The starting design was a 67-residue minibinder that sat against a helical face of the transcription antitermination protein NusB from Periweissella. All structures and outcomes described here were computed predictions, untested by experiment.

Target sequence: MTMTRHQTREKAFQTLFALAGNPEADMASLYDDVMEDVAPDNAEDEKASLPDYLITLVNGVLEYKAELEVMISQHLADGWTFARLAKADRVILEIAFFELNYGDAANTPAKVVVDEALNLAKTFSDESSRKFINAVLDKALHENIAE

Starting binder: SNQDYSKYFTDEDLVDLAEKNRDDFPEHFELYRKTGDAEKVAKLLEKEGFYLMAAAIRKMAEKEENQ

Co-folded model of the target and the binder:
């Protein structure tokens, strides 16, 4: 059974959220935990295989974390800092900004990034966070639209 | 001013965005329902920093006028 790109983003969120709380976690064990509820690709297998895109998202966010924090900070409303963000909202925005700035636009267009970030917020955050995330992403796109 | 999101979103994408996210903007969609004035609602959204949603509501209203 093949995970959708949306399901893969949910697993990336769960992985990155767990790492934020325990940076020294063993990655193999963490992926096993996050993937526990996913059926193996073949009935004979004990575990589902890790989608390549899950690994890409997790490793990409970790590799570019400092740059992503700067980018996100530049698009926050006045009076907000990256440190004030709820942990869930930080992770959602890190994934979204990674995909917008380092993703393959042909396979991950801005529309998809925005839609999926808002979907993650519906699952893992609250209404005020969804509106907040919407505004941050809107500002990022606005700056890239030629007048 | 109107933002041109056509670089990233088709008209259908913008309409879909408005429909999927209306529950996060209940006062704006209620105002649209009461007045039928999408441009007024879009300008309010822009003042609040929601330029994409403003574009989305404008496109939703344009599609409704053409049906």
């Amino acid at each position: 059974m093949t995970m959708t790109r949306h399901q893969t983003r949910e697993k990336a969120f769960q992985t990155l959220f767990a790492l934020a709380g325990n940076p020294e976690a063993d990655m193999a064990s963490l992926y096993d935990d996050v993937m526990e509820d996913v059926a193996p690709d073949n009935a004979e297998d004990e575990k589902a295989s890790l989608p390549d895109y899950l690994i890409t998202l997790v490793n990409g966010v970790l590799e570019y974390k400092a740059e992503l924090e700067v980018m996100i900070s530049q698009h926050l409303a006045d009076g907000w800092t990256f440190a004030r963000l709820a942990k869930a909202d930080r992770v959602i925005l890190e994934i979204a900004f990674f995909e917008l700035n380092y993703g393959d636009a042909a396979n991950t267009p801005a529309k998809v990034v925005v839609d999926e970030a808002l979907n993650l917020a519906k699952t893992f955050s609250d209404e005020s966070s969804r509106k907040f995330i919407n505004a941050v992403l809107d500002k990022a796109l606005h700056e890239n639209i030629a007048e | 001013s109107n933002q041109d999101y056509s670089k990233y979103f088709t008209d259908e994408d913008l309409v879909d965005l408005a429909e999927k996210n209306r529950d996060d903007f209940p006062e704006h969609f209620e105002l649209y329902r009461k007045t039928g004035d999408a441009e007024k609602v879009a300008k309010l959204l822009e003042k609040e920093g929601f330029y994409l949603m403003a574009a989305a509501i404008r496109k939703m209203a344009e599609k409704e006028e053409n049906q």

The binder's first helix faced charged target residues, forming salt bridges from Asp13 to Lys111, Lys20 to Asp115 and Asp24 to Arg130. In its N-terminal loop, Tyr5, Tyr8 and Phe9 covered a patch that included target Leu141 and Ile145. Binder Phe25 and Phe50 rested against target Lys131, while the backbone of Tyr51 and Leu52, at the start of the fourth helix, hydrogen-bonded to target Asp138. Throughout, residues numbered above 100 belong to the target and the others to the binder.

## Design 1: Y8V+L52Y

Y8V+L52Y was predicted to be strongly beneficial relative to the start. Leu52 had offered only its backbone bond to target Asp138. Tyr52 kept that bond, packed against Val114, Asn134, Asp138 and Leu141, and hydrogen-bonded to the side chain and backbone of Asn134. The smaller Val8 retained Leu141 and Ile145 but lost Ala110. Elsewhere, binder Asp16 took over from Asp13 in the salt bridge to Lys111.

A ring tipped with a hydroxyl plausibly suited this partly nonpolar, partly polar site, although neither replacement was tested alone. Both were carried forward, and this design became the reference.

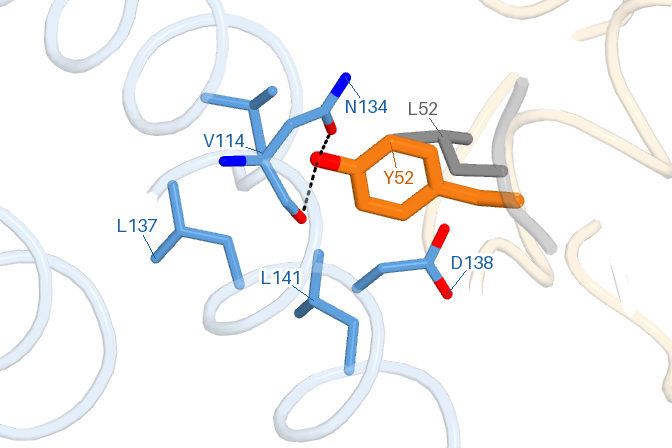
L52Y among target Val114, Asn134, Leu137, Asp138 and Leu141, with the old side chain gray, the new one orange and target residues blue. These views use one predicted model apiece and draw its polar contacts as dashes; a bond that most other predictions lack is treated as absent in the text.

## Design 2: D24E+Y51L

D24E+Y51L was predicted to be strongly deleterious, and the reference stood. Binder Asp24 had paired with target Arg130, and Tyr51 had leaned on His142. The variant could not be placed reliably on the target, leaving its contacts unknown. Glutamate keeps the charge but extends its reach, and leucine lacks an aromatic face to set against histidine, so either could have disturbed the fit.

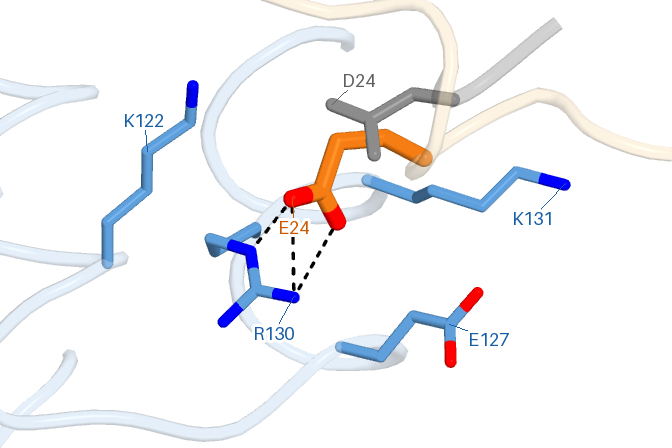
D24E with target Lys122, Glu127, Arg130 and Lys131.

## Design 3: L17V+K20L

For L17V+K20L, both in the first helix, the predicted effect was highly deleterious. In the reference, Leu17 touched target Lys111 and Lys20 formed a salt bridge with Asp115. No dependable binding arrangement emerged for the variant. Leucine cannot pair with an acid, while valine is shorter than leucine and less comfortable in a helix, and both changes may have mattered.

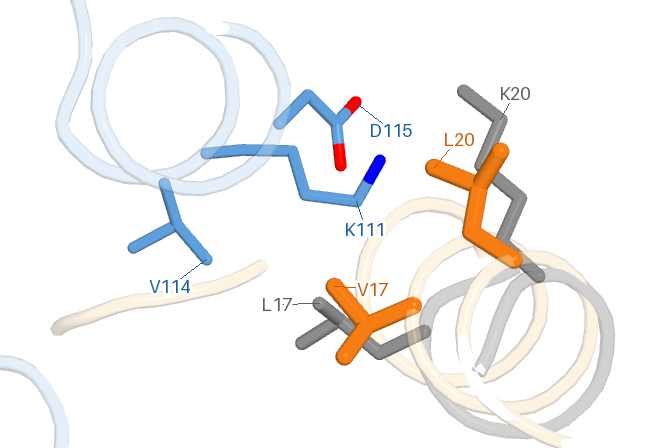
K20L and L17V laid onto the reference pose, beside target Lys111, Val114 and Asp115.

## Design 4: L17F+Y52L

L17F+Y52L was predicted to be deleterious by a wide margin. Restoring leucine at binder position 52 left only the backbone bond to target Asp138, removing the ring's packing and the bonds to Asn134. Phe17 met Leu118 instead of Lys111, and Asp16 lost its salt bridge. This was consistent with an important role for Tyr52, though Phe17 may have shared the cost.

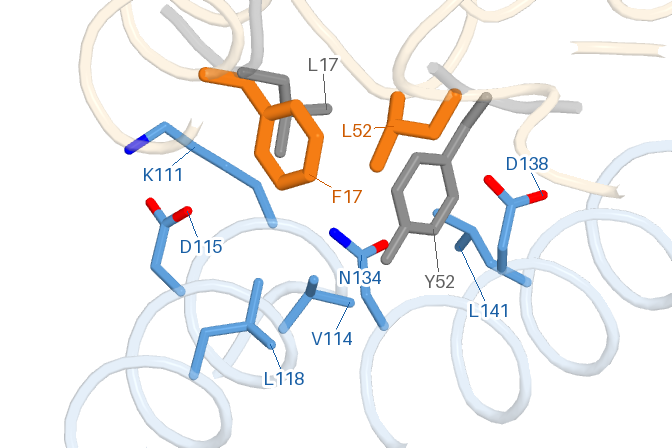
Y52L and L17F with target Lys111, Val114, Asp115, Leu118, Asn134, Asp138 and Leu141.

## Design 5: Q3V+F25E

The loop replacements Q3V+F25E were predicted to be strongly deleterious. Binder Gln3 had lain against target His142 and Ile145, and Phe25 against Lys131. The variant's position was too uncertain to interpret. Glutamate might seem a natural partner for lysine, but lysine also has a long hydrocarbon stem, which the phenyl ring may have covered better.

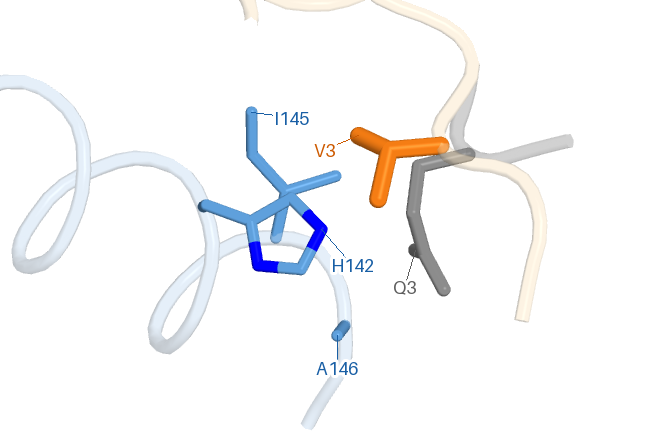
Q3V near target His142, Ile145 and Ala146.

## Design 6: F29Y+I57F

F29Y+I57F was predicted to be beneficial, and both replacements joined Y8V+L52Y in the new reference. Neither position 29, in the binder's second helix, nor 57, in its fourth, held a persistent target contact before or after. New packing appeared elsewhere: Asp24 against target Lys131, Tyr52 against Leu137 and Met53 against Asn134. The effect was probably indirect, perhaps through a change in how the binder's helices settled together.

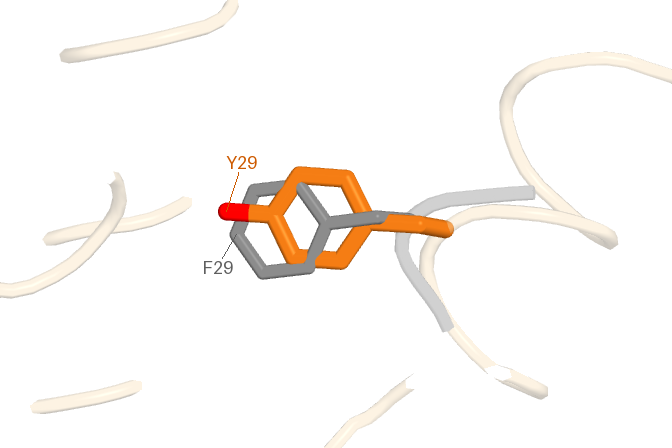
F29Y, with no target residue near enough to be drawn.

## Design 7: Q3V+D24E

Against the new reference, Q3V+D24E was predicted to be deleterious and was not kept. Binder Val3 retained target His142 and added Ile145. Glu24 preserved the salt bridge to Arg130 and the contacts with Lys131, and also packed against Arg130. These contacts did not explain the decline, a reminder that touching more of the target need not improve a design.

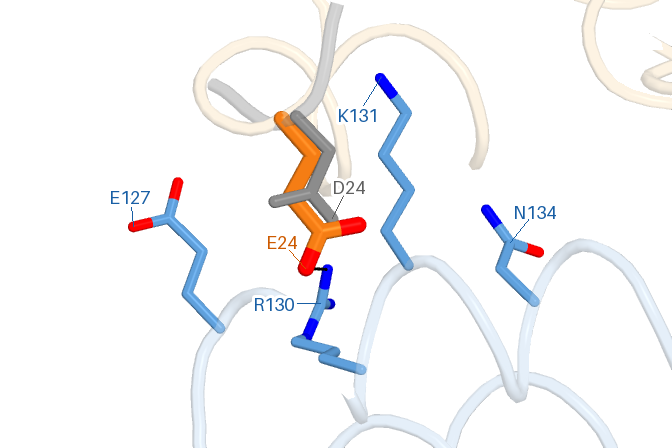
D24E beside target Glu127, Arg130, Lys131 and Asn134.

## Design 8: Y51Q+M53Y

With Y51Q+M53Y, on either side of Tyr52, the prediction was severely deleterious. Both original residues had hydrogen-bonded through their backbone to target Asp138, with Tyr51 resting on His142 and Met53 on Asn134. The variant had no trustworthy placement. Backbone bonds depend on exact positioning, so removing one ring and inserting another nearby might have unseated this end of the helix.

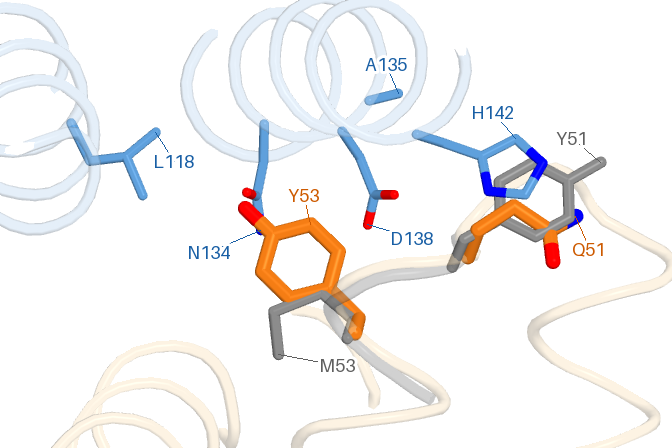
M53Y and Y51Q laid onto the reference pose, with target Leu118, Asn134, Ala135, Asp138 and His142.

## Design 9: D13V+L17P

D13V+L17P was predicted to be highly deleterious. Binder Asp13 and Leu17 had both packed against target Lys111, but where the variant would sit remained unresolved. Proline lacks the backbone hydrogen that a helix needs and may have distorted the first helix, while valine removed a negative charge near the lysine.

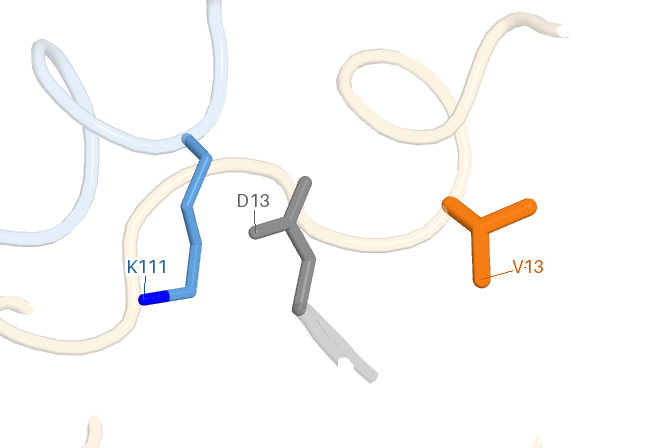
D13V laid onto the reference pose, next to target Lys111.

## Design 10: Y5N+L17D

Y5N+L17D had a strongly deleterious predicted effect. Binder Tyr5 had hydrogen-bonded to target His142 and lain against Ile145, while Leu17 touched Lys111. No reliable complex was obtained. Asparagine may have been too short to do tyrosine's work, and aspartate, despite a charge complementary to lysine, offered little of leucine's nonpolar surface.

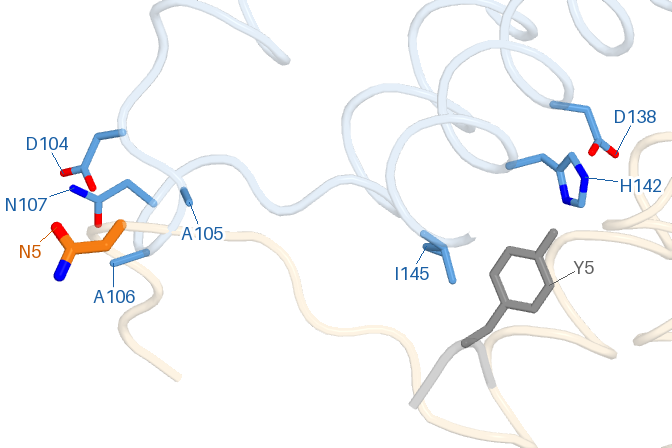
Y5N laid onto the reference pose, with target Asp104, Ala105, Ala106, Asn107, Asp138, His142 and Ile145.

## Design 11: L14M+D16A

In the first helix, L14M+D16A was predicted to be severely deleterious. Neither leucine nor methionine at position 14 made lasting contact with the target. Ala16 gave up the packing and salt bridge of Asp16 with target Lys111, and Leu17 also lost that lysine. Asp13 regained its salt bridge to Lys111, apparently without compensating, although an effect of Met14 within the binder could not be excluded.

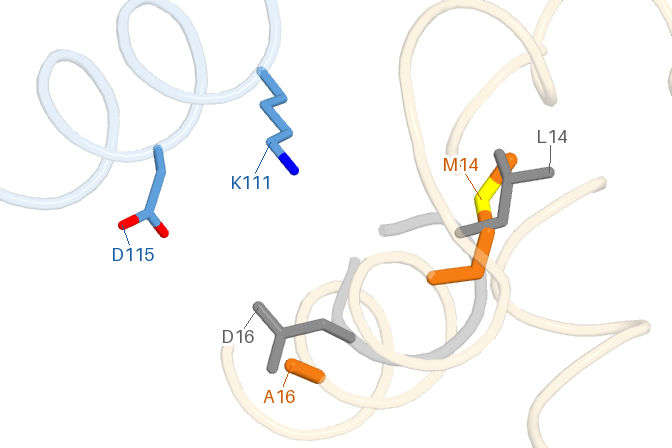
D16A and L14M with target Lys111 and Asp115.

## Design 12: D16A+K20R

The prediction for D16A+K20R was strongly deleterious. Binder Arg20 kept the salt bridge to target Asp115, no longer crowded the like-charged Lys111, and added a backbone hydrogen bond with Lys122. However, Ala16 and Leu17 again lost touch with Lys111, and Asn21 lost its hydrogen bond to Arg130. Together with design 11, this pointed to a need for Asp16 without isolating it.

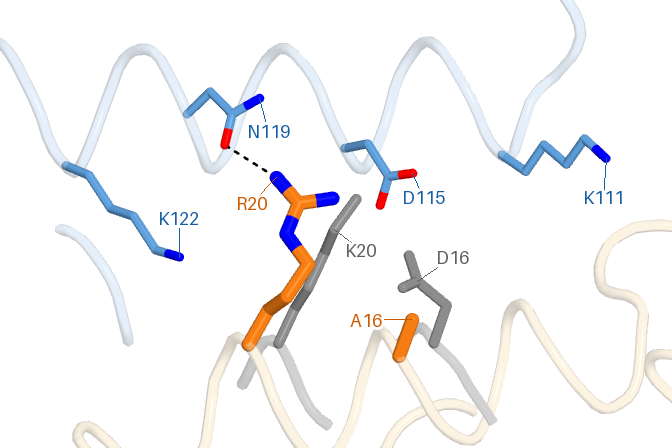
K20R and D16A beside target Lys111, Asp115, Asn119 and Lys122.

## Design 13: F9Y+D24W

F9Y+D24W was predicted to be deleterious to a large degree. Binder Phe9 had packed against target Lys111 and Leu141, and Asp24 had engaged Arg130 and Lys131. The new side chains could not be located on the target with confidence. Bulky, uncharged tryptophan could not reproduce the salt bridge, and the hydroxyl at position 9 may have been awkward against nonpolar atoms.

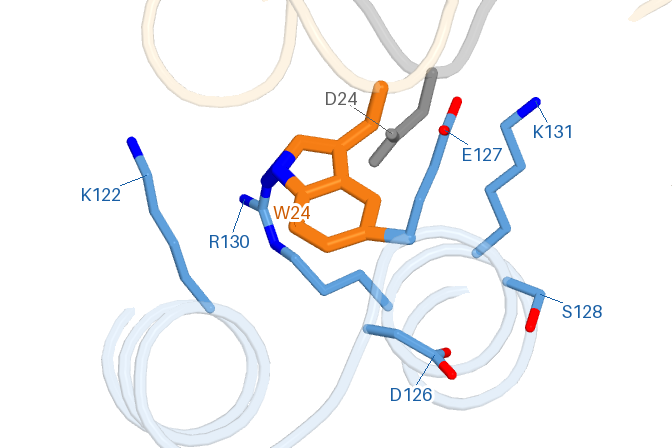
D24W with target Lys122, Asp126, Glu127, Ser128, Arg130 and Lys131.

## Design 14: D13N+Y52H

For D13N+Y52H, a highly deleterious outcome was predicted. Binder Tyr52 had spanned target Val114, Asn134, Leu137, Asp138 and Leu141, whereas the variant found no well-defined seat. Histidine is aromatic and can form hydrogen bonds, but its smaller, more polar ring probably filled this site less well. Asn13 also removed a charge beside Lys111.

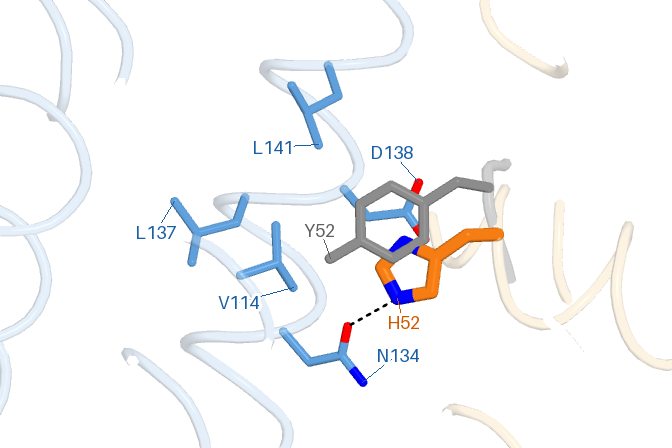
Y52H among target Val114, Asn134, Leu137, Asp138 and Leu141.

## Design 15: D16E+Y52L

D16E+Y52L was predicted to be strongly deleterious. As in design 4, binder Leu52 held only the backbone bond to target Asp138. Glu16 had the same charge as aspartate yet made no stable contact with Lys111. Side-chain length may have mattered there, or losing the tyrosine may have shifted the binder as a whole.

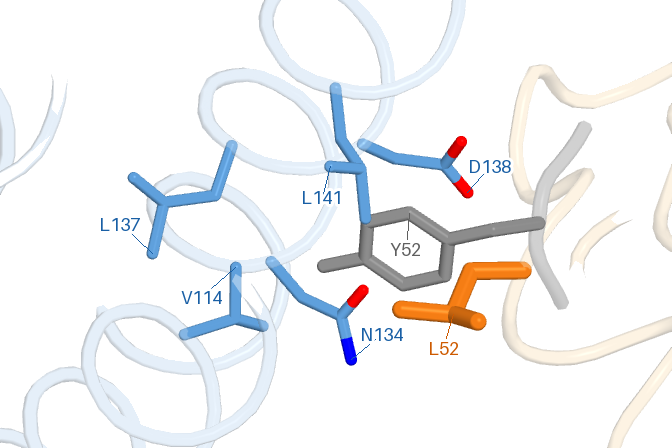
Y52L with target Val114, Asn134, Leu137, Asp138 and Leu141.

## Design 16: K7D+D13E

K7D+D13E came out as severely deleterious in the prediction. Binder loop position 7 had no consistent target contact in either form, and Glu13 packed against Lys111 as Asp13 had. These local contacts did not explain the outcome. Farther away, Tyr5 switched its hydrogen bond from His142 to Asp138, and Tyr52 lost Leu137 and its bond to the Asn134 backbone, suggesting altered seating.

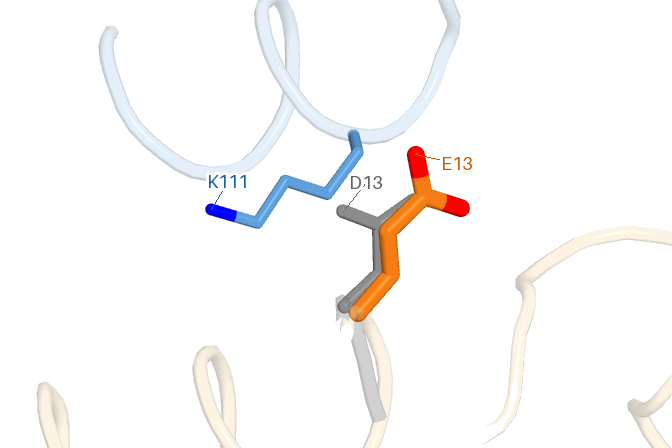
D13E next to target Lys111.

## Reading the interface

The best design overall was design 6, carrying Y8V+F29Y+L52Y+I57F. Together these replacements were predicted to be strongly beneficial relative to the start, and the interface was modelled with confidence.

Final binder: SNQDYSKVFTDEDLVDLAEKNRDDFPEHYELYRKTGDAEKVAKLLEKEGFYYMAAAFRKMAEKEENQ

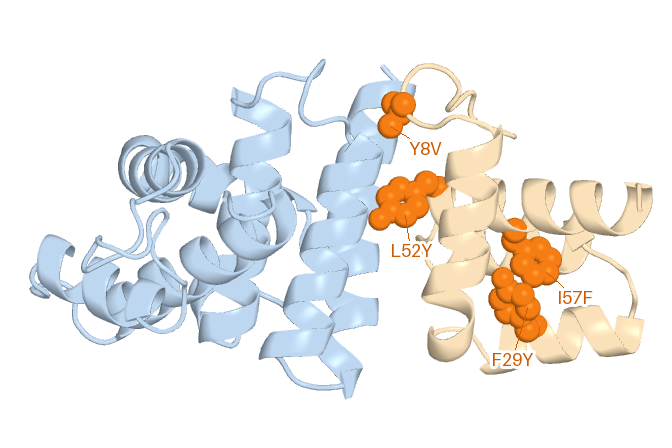
The whole final complex, with the target pale blue, the binder pale orange and side chains that differ from the start as orange spheres.

Because replacements always came in pairs, preferences at single positions remained inferences. The predictions most clearly favored tyrosine at binder position 52, whose ring met target Val114, Leu137 and Leu141 while the residue hydrogen-bonded to Asn134. Around it, they favored the backbone of positions 51 to 53 directed at Asp138, with Tyr51 on His142 and Met53 on Asn134. Aromatic Tyr5 and Phe9, with the smaller Val8, covered Leu141 and Ile145, while Phe25 and Phe50 covered Lys131. Tyr29 and Phe57 together appeared to help from outside the interface.

Along the first helix, the predictions favored short acids at 13 and 16 beside target Lys111, leucine at 17, lysine at 20 opposite Asp115, and aspartate at 24 opposite Arg130. They disfavored designs that shrank Tyr52, removed the rings at 5, 25 or 51, put proline into the first helix, or neutralized or even lengthened its interface aspartates.